# Binding the C-terminal surface of programmed cell death protein 6

The binder covers a largely hydrophobic surface near the C-terminus of programmed cell death protein 6, formed by two helical stretches and the loop between them, with arginines along its edge. The starting design is an 83-residue minibinder with three helices. All structures and binding effects described here are predictions from evaluating modelled interfaces, and none is measured.

Target sequence: MAAYSYRPGPGAGPGPAAGAALPDQSFLWNVFQRVDKDRSGVISDTELQQALSNGTWTPFNPVTVRSIISMFDRENKAGVNFSEFTGVWKYITDWQNVFRTYDRDNSGMIDKNELKQALSGFGYRLSDQFHDILIRKFDRQGRGQIAFDDFIQGCIVLQRLTDIFRRYDTDQDGWIQVSYEQYLSMVFSIV

Starting binder: QSSFSDRLSPETIASLARFAEDLAREVLRARGGSGPIDEGRLRALSRLFLRQFIAYRRAADEGEEAAERALERQREELRRFFQ

Backbone model:
């Protein structure tokens, strides 16, 4: 998919600007067929992982792959059919466009400042210290930077934790509410 | 306005318990593993989160320094849970 037949153009990612144009259905169908190696009509997590590249000569983060599949798999079949795959393709393309905006040397990595700019573009207003926590958590290579697949995973977890927090923040009890950033800081220490 | 634990309604306690459980599920899911979530671990983690949220609020009422110390202890407790 992204590593073989998909070349997102330069442009806006999710958030601050319009994303790349979605290719027509026949293009997406051809990509789907090449990824669906057993021709079952359903792309598994293994097939999707093999089609993706993080640009670092390491396997694409398998937790990220499962997260993406679970996001689009409406039938709890541990995979995506063609209709669901079009959503997966656009999701990964939009993230790749965002990541490429900040990965200006095409190293496959972004640093703390680039991470902060990306999250700000998504509407997060988080402290400088919290971005250090994210880098430390997701920097698998120890270089103060995170790769494309780990960036996506961090964003997925952040969004899910934020959605959980917002669901319960509306009680307006106030008495046992933790602050948003302290909640995130606590949970990211163990995920 | 005063913040005491005796002001918690049954509805508020139930909401916090649901919050703690939703969070525990997400944490266990995010930490991976190929099998279903172990219900014993889910219950234990849910109870730990609920106690931590209550304890943090009490520490925060005492002041910023107490809140920071409570958060540090809570992070260490969580690390031990997963060791």
């Amino acid at each position: 998919m992204a590593a073989y037949s998909y070349r997102p153009g330069p442009g806006a990612g999710p958030g601050p600007a319009a994303g790349a144009a979605l290719p027509d259905q026949s293009f997406l169908w051809n990509v789907f067929q090449r990824v669906d190696k057993d021709r079952s009509g359903v792309i598994s997590d293994t097939e999707l992982q093999q089609a993706l590249s993080n640009g670092t000569w390491t396997p694409f983060n398998p937790v990220t792959v499962r997260s993406i599949i679970s996001m689009f798999d409406r039938e709890n079949k541990a995979g995506v059919n063609f209709s669901e795959f079009t959503g997966v393709w656009k999701y990964i393309t939009d993230w790749q466009n965002v990541f490429r905006t900040y990965d200006r040397d095409n190293s496959g990595m972004i640093d703390k400042n680039e991470l902060k700019q990306a999250l700000s573009g998504f509407g997060y207003r988080l402290s400088d210290q919290f971005h250090d926590i994210l880098i430390r958590k997701f920097d698998r290579q120890g270089r103060g930077q995170i790769a494309f697949d780990d960036f996506i995973q961090g964003c997925i977890v952040l969004q899910r934790l934020t959605d959980i927090f917002r669901r319960y923040d509306t009680d307006q009890d106030g008495w046992i509410q933790v602050s948003y950033e302290q909640y995130l800081s606590m949970v990211f220490s163990i995920v | 306005q005063s913040s005491f634990s005796d002001r918690l309604s049954p509805e508020t306690i139930a909401s916090l318990a649901r919050f703690a459980e939703d969070l525990a599920r997400e944490v266990l899911r995010a930490r991976g593993g190929s099998g279903p979530i172990d219900e014993g671990r889910l219950r234990a983690l849910s109870r730990l989160f609920l106690r931590q949220f209550i304890a943090y609020r009490r520490a925060a009422d005492e002041g910023e320094e107490a809140a920071e110390r409570a958060l540090e202890r809570q992070r260490e407790e969580l690390r031990r849970f997963f060791q």

Each round edits the working design, meaning the best binder so far, and is compared with it. Edited positions always belong to the binder, and residues numbered above 150 always belong to the target.

## The target's C-terminal helix and R160

Round 1 combines T to K at position 12, V to I at position 27 and R to L at position 31. It scores below the working design and is dropped. All three sit in helix 1: T12 has no stable contact, V27 and R31 lie against the target's I190 and V191, and R31 hydrogen-bonds to the I190 backbone. Leucine cannot make that side-chain bond, but the variant's pose is too uncertain to identify a cause.

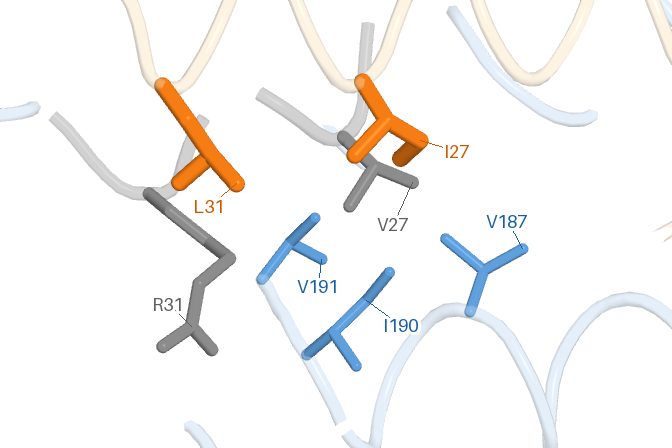
V to I at position 27 and R to L at position 31 near target V187, I190 and V191, with old side chains gray, new ones orange and target residues blue. These views use one predicted model apiece and draw its polar contacts as dashes; some don't hold up in repeat predictions, and the text doesn't count them.

In round 2, E to K at position 26, Y to V at position 56 and F to H at position 82 are strongly disfavored by the calculation. In the working design, E26 rests on target R160 and I164, Y56 touches V178 and hydrogen-bonds to Q182, and F82 covers I190. Lysine beside R160 could be repelled, though no reliable pose emerges and any of the edits may be responsible.

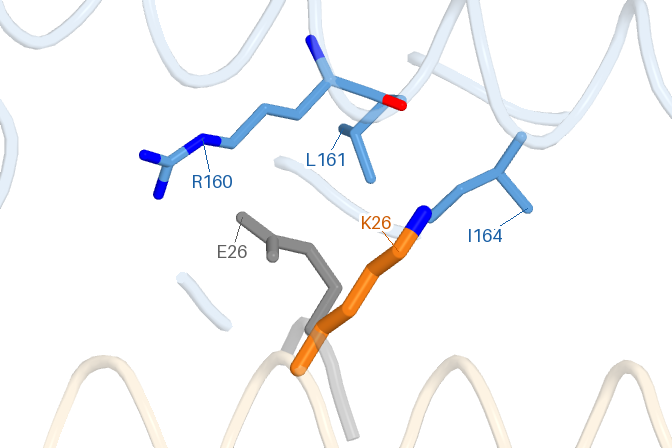
E to K at position 26 near target R160, L161 and I164, with the variant overlaid on the earlier pose.

Round 3 changes F to L at position 49, in helix 2, and predicted affinity increases, so the edit is kept. F49 lies against target M186 and I190, whereas leucine makes no lasting contact. The binder's F19 gains W175 and A30 gains V157, while the L16–I176 and F53–V178 contacts and the Y56–Q182 hydrogen bond disappear. The smaller side chain may let helix 1 settle differently against the target.

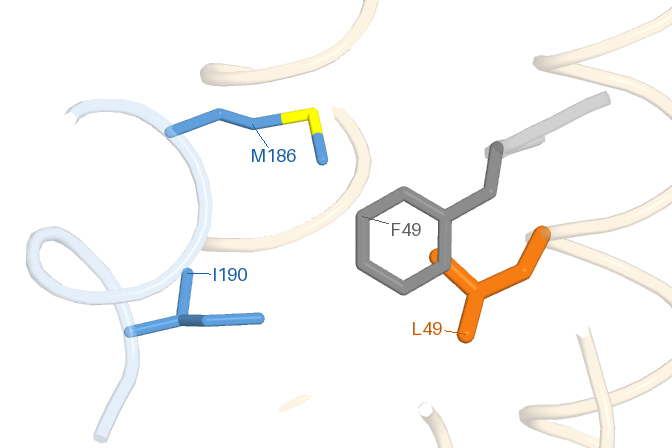
F to L at position 49 beside target M186 and I190.

With F to I at position 82, in helix 3, round 4 scores far below the working design. Both side chains touch target I190. Elsewhere, the binder's A30 loses V157, and R29 moves away from the like-charged R160. These shifts do not explain so large a drop, although a broad ring may cover I190 better than a branched chain.

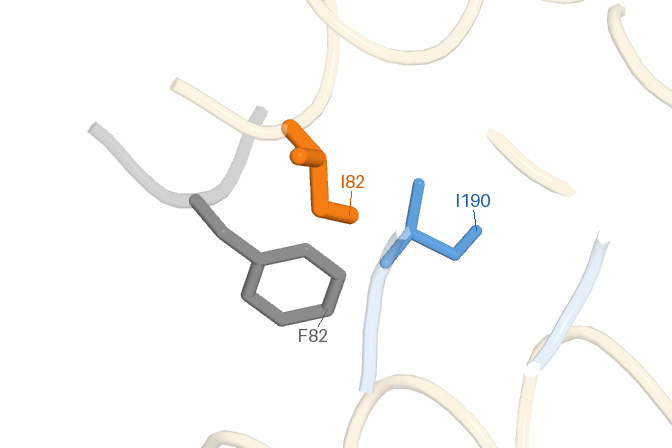
F to I at position 82 beside target I190.

Round 5 tries E to Y at position 26, and predicted affinity decreases sharply. Glutamate now forms a salt bridge with target R160. Tyrosine keeps the packing on R160 and I164 and reaches L161, but cannot pair charges. The binder's L16 and F19 also leave W175 as contacts rearrange. A preference for negative charge here would fit both this result and round 2.

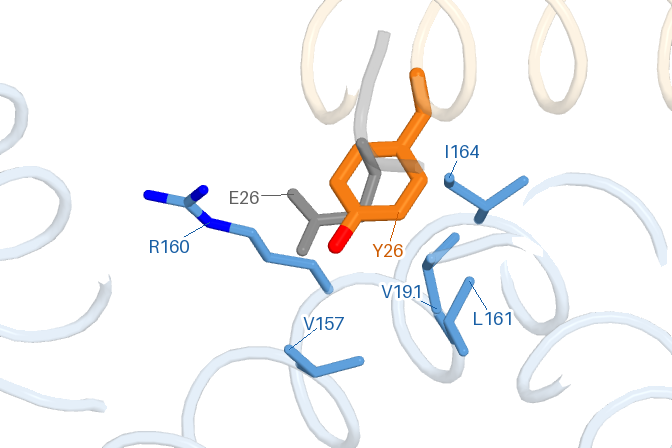
E to Y at position 26 among target V157, R160, L161, I164 and V191.

## The W175 loop and the edges of the site

Round 6 makes three edits in helix 1: S to P at position 15, F to Y at position 19 and A to W at position 30. The calculation strongly disfavors the set. S15 touches target W175, F19 nestles among I164, Y168, W175, I176 and Y183, and A30 meets V157 and V191. Proline could disturb the helix, a hydroxyl could be costly to bury, and tryptophan could crowd its site. Without a dependable pose, these remain possibilities.

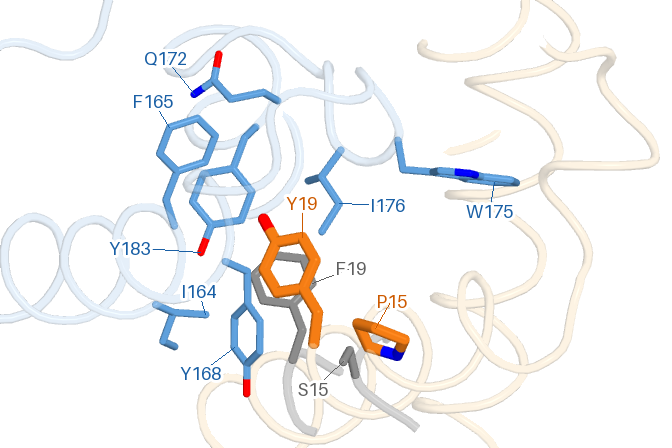
F to Y at position 19 and S to P at position 15 near target I164, Y168, W175, I176 and Y183.

Round 7, S to I at position 15, also scores far below the working design. Serine touches target W175, while isoleucine leans on Y168. The binder's L16 and F19 both lose W175 and A30 loses V157, though F19 gains F165 and R75 gains S189. The bulkier branched residue may shift helix 1 away from the tryptophan.

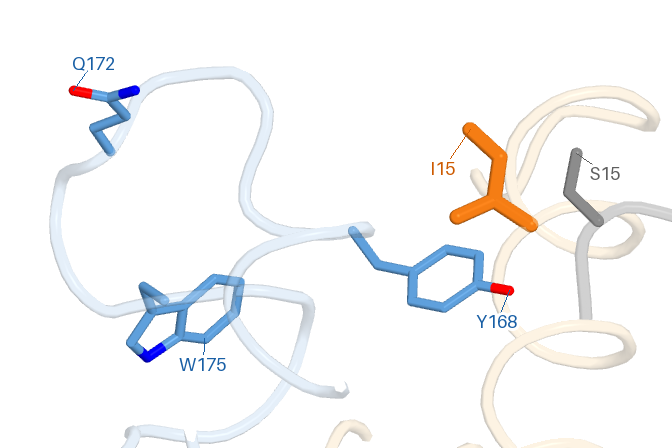
S to I at position 15 near target Y168, Q172 and W175.

In round 8, S to D at position 34 leaves predicted affinity about the same and is not kept. This loop serine only grazes the target's R66, whereas aspartate touches and hydrogen-bonds to the target's S70. The binder's R57 gains a bond to the W175 backbone, but D22 loses I164 and R31 loses its packing on I190. Gains and losses may cancel.

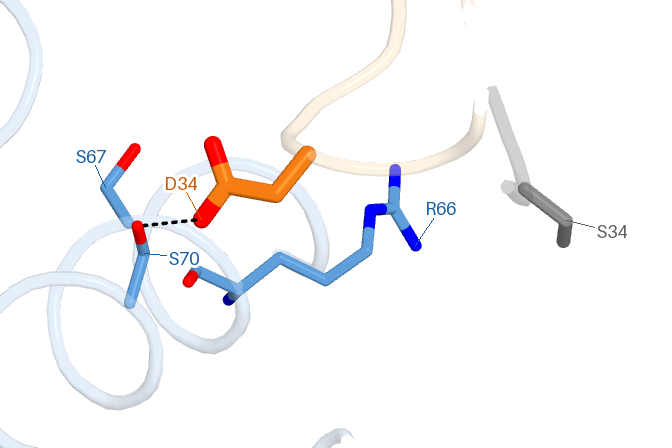
S to D at position 34 near target R66, S67 and S70, with the old binder overlaid on the new pose.

Round 9 brings together R to Q at position 31, Y to I at position 56 and R to F at position 57, with a large decrease in predicted affinity. Glutamine keeps the bond to the target's I190 backbone but gives up the packing on I190 and V191. Isoleucine only brushes Q177 and V178, where tyrosine lies against both. Phenylalanine extends arginine's W175 contact to I176 and Q177. That wider coverage does not rescue the combination, and the individual effects cannot be separated.

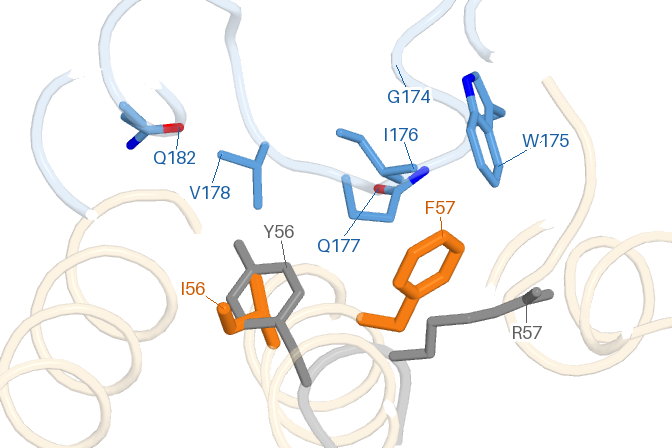
R to F at position 57 and Y to I at position 56 beside target residues G174 to V178 and Q182.

For round 10, the edits are T to Q at position 12, L to A at position 16 and L to H at position 71. The variant scores above the working design and replaces it. Where threonine barely reaches target W175, glutamine lies against W175 and D173 and hydrogen-bonds to the D173 backbone. Alanine retains leucine's W175 contact with less bulk. Position 71, in helix 3, stays peripheral, moving from light contact with V178 and Q182 to light contact with Q182 and M186. A closer fit around the loop is plausible, but the gain belongs to the set.

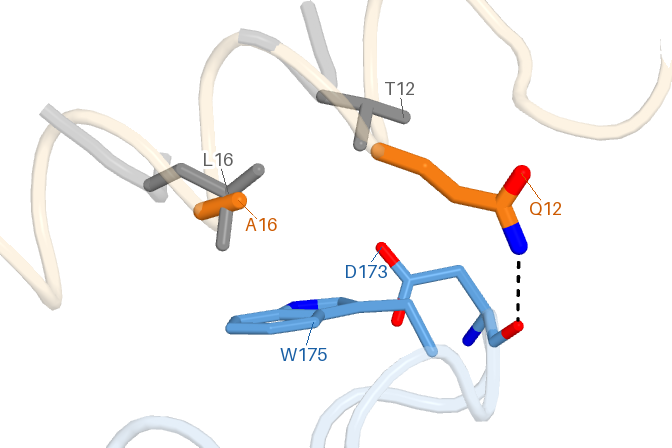
T to Q at position 12 and L to A at position 16 beside target D173 and W175.

Round 11 changes R to Q at position 57, in helix 2, and is disfavored by the calculation. Arginine here hydrogen-bonds to the target's G174 backbone and lies along W175 and Q177. Glutamine bonds to the Q177 backbone instead and loses W175, while the binder's Y56 loses Q177. The shorter side chain probably spans less of the loop.

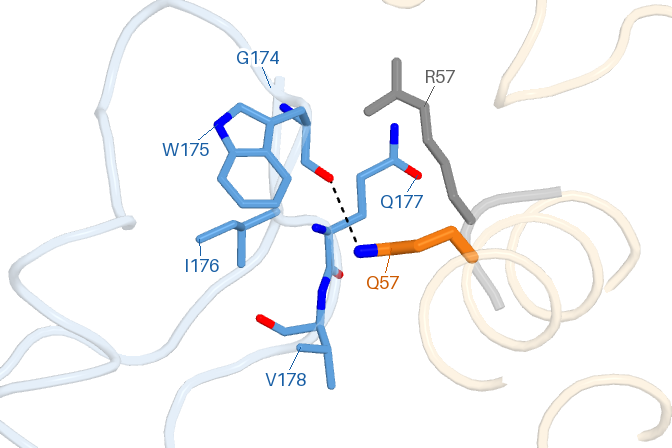
R to Q at position 57 beside target G174, W175, I176, Q177 and V178.

With A to Q at position 30, round 12 scores level with the working design, which keeps its alanine. Glutamine preserves the contact with target V191, adds V157 and hydrogen-bonds to Q153. Meanwhile, the binder's Q12 loses its bond to the D173 backbone, and its G32 backbone loses one to the target's R66. The position seems to have room for a longer residue, with no net benefit.

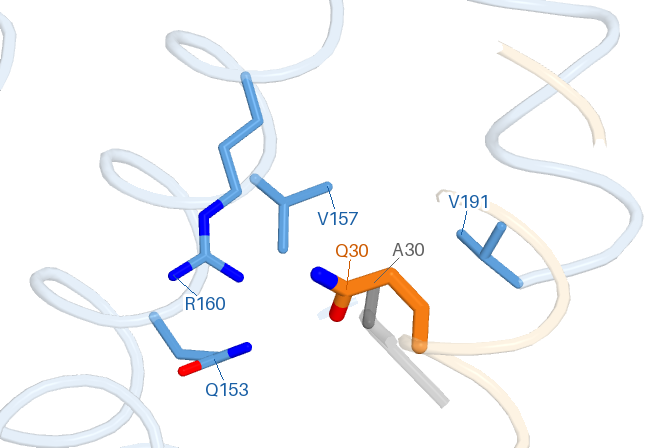
A to Q at position 30 among target Q153, V157, R160 and V191.

Round 13 puts in R to L at position 57, and predicted affinity decreases steeply. Leucine keeps the packing on target W175 and Q177 but cannot bond to the G174 backbone, and the binder's Q12 loses hold of D173. Together with the glutamine and phenylalanine variants, this suggests that the loop suits a long side chain able to donate hydrogen bonds.

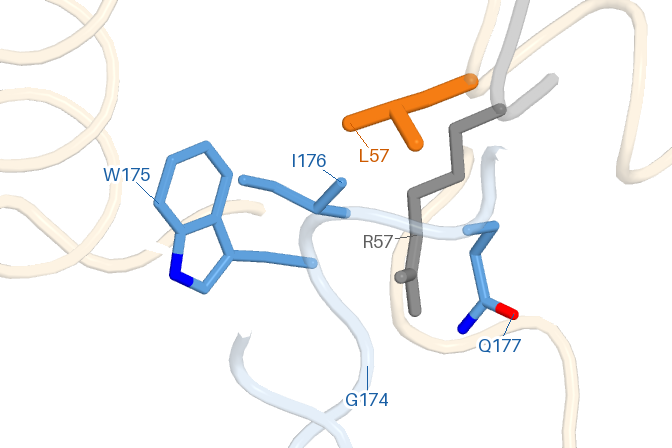
R to L at position 57 beside target G174, W175, I176 and Q177.

## Contacts across the binder's helices

Round 14 combines A to L at position 16, R to E at position 29 and R to Q at position 31, and scores far below the working design. A16 touches target W175, R29 sits near R160, and R31 bonds to the I190 backbone while resting on V191. Glutamate at 29 might be expected to relieve charge repulsion, but the variant has no trustworthy pose, so none of the edits can be judged alone.

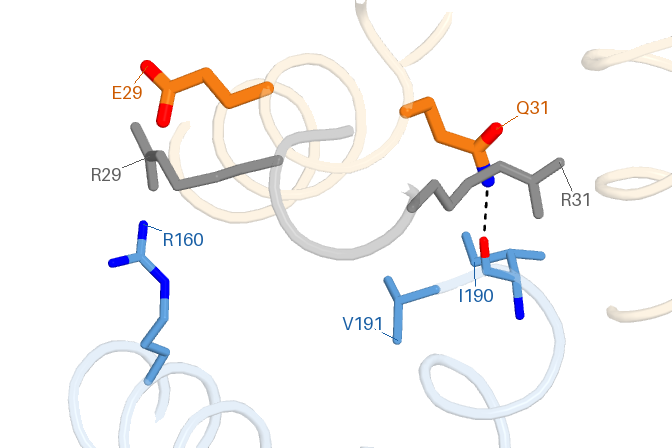
R to Q at position 31 and R to E at position 29 near target R160, I190 and V191.

Round 15, Q to N at position 74, is favored by the calculation and carried forward. Neither side chain makes stable contact with the target. Nearby in helix 3, H71 settles onto Q182 and R75 onto M186, while Q12 loses its bond to the D173 backbone. The benefit is presumably indirect, perhaps through the seating of helix 3.

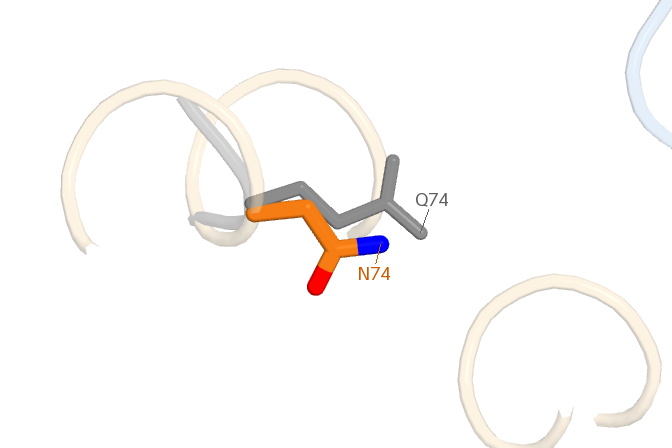
Q to N at position 74, with no target residue close enough to be drawn.

In round 16, Y to K at position 56 decreases predicted affinity. Tyrosine covers target Q177 and V178 and hydrogen-bonds to Q182, while lysine only skims V178. The binder's R57 also loses a bond to the W175 backbone. The ring and hydroxyl appear to suit this spot, consistent with the earlier combinations containing valine or isoleucine.

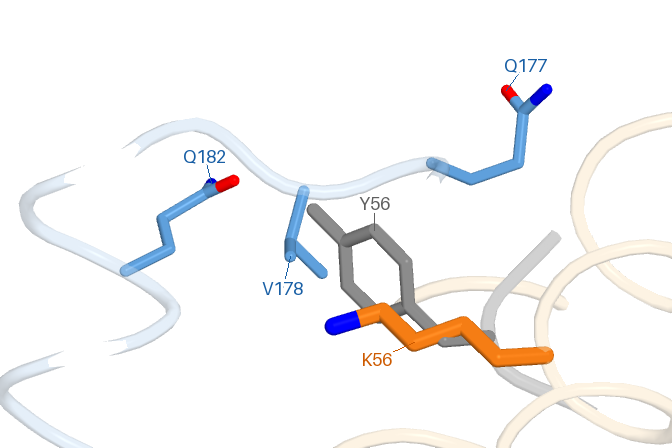
Y to K at position 56 near target Q177, V178 and Q182.

Round 17 changes R to I at position 18, in helix 1, and scores below the working design. Both residues lie against target Y168, and the binder's R31 regains packing on I190, so the contacts leave the drop unexplained. Arginine's flat, charged tip may suit the tyrosine ring better.

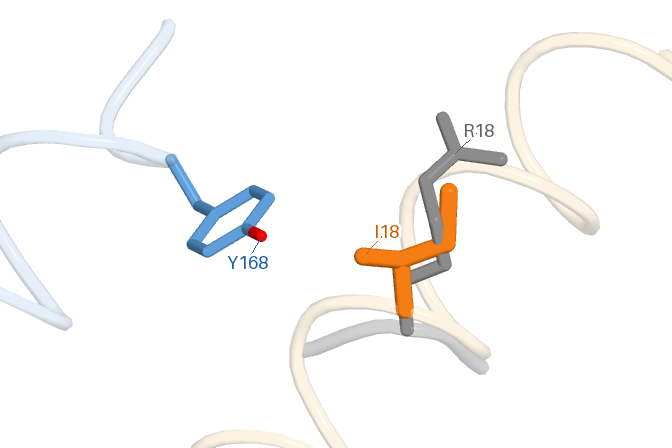
R to I at position 18 beside target Y168.

## The resulting interface

The best design is that of round 15, which scores far above the start and has a confidently predicted interface. It carries T to Q at position 12, L to A at position 16, F to L at position 49, L to H at position 71 and Q to N at position 74.

Final binder: QSSFSDRLSPEQIASAARFAEDLAREVLRARGGSGPIDEGRLRALSRLLLRQFIAYRRAADEGEEAAERAHERNREELRRFFQ

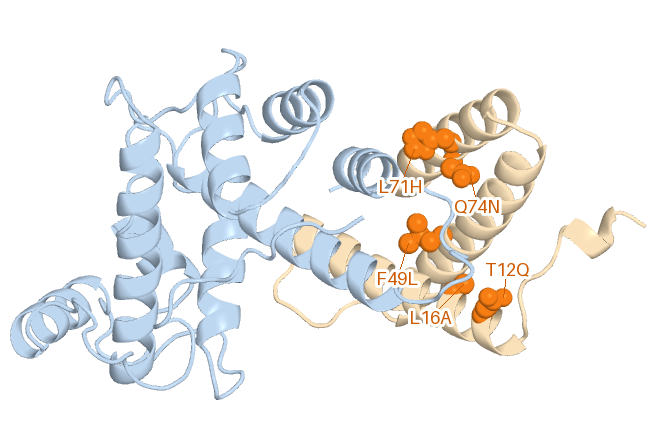
The final complex, with the target pale blue, the binder pale orange and side chains that differ from the start shown as orange spheres.

## What the target wants

The predictions favor a hydrophobic center on helix 1, with binder F19 among the target's I164, Y168, W175, I176 and Y183, and with L23, V27 and A30 continuing toward V187, I190 and V191. Binder F53, R75, L78 and F82 cover M186 and I190. Most of these positions are not tested singly, but phenylalanine is strongly preferred to isoleucine at 82, while the smaller leucine is preferred at 49.

Around that center, the modelled interface relies on polar partners. Binder E26 pairs with target R160, D22 with R167, and R31 with the I190 backbone, while R18 rests on Y168. At the target's loop, the predictions favor tyrosine at binder position 56, arginine at 57 and a small residue at 15. Q12, A16 and H71 are favored as a group, and N74 is favored without stable target contact.

The calculations argue against removing the negative charge at 26, putting a bulky branched residue at 15, giving up the rings at 56 and 82, or replacing the arginines at 18 and 57 with shorter, uncharged side chains. New hydrogen bonds from positions 30 and 34 bring no predicted gain, so an added contact is best judged alongside whatever shifts elsewhere.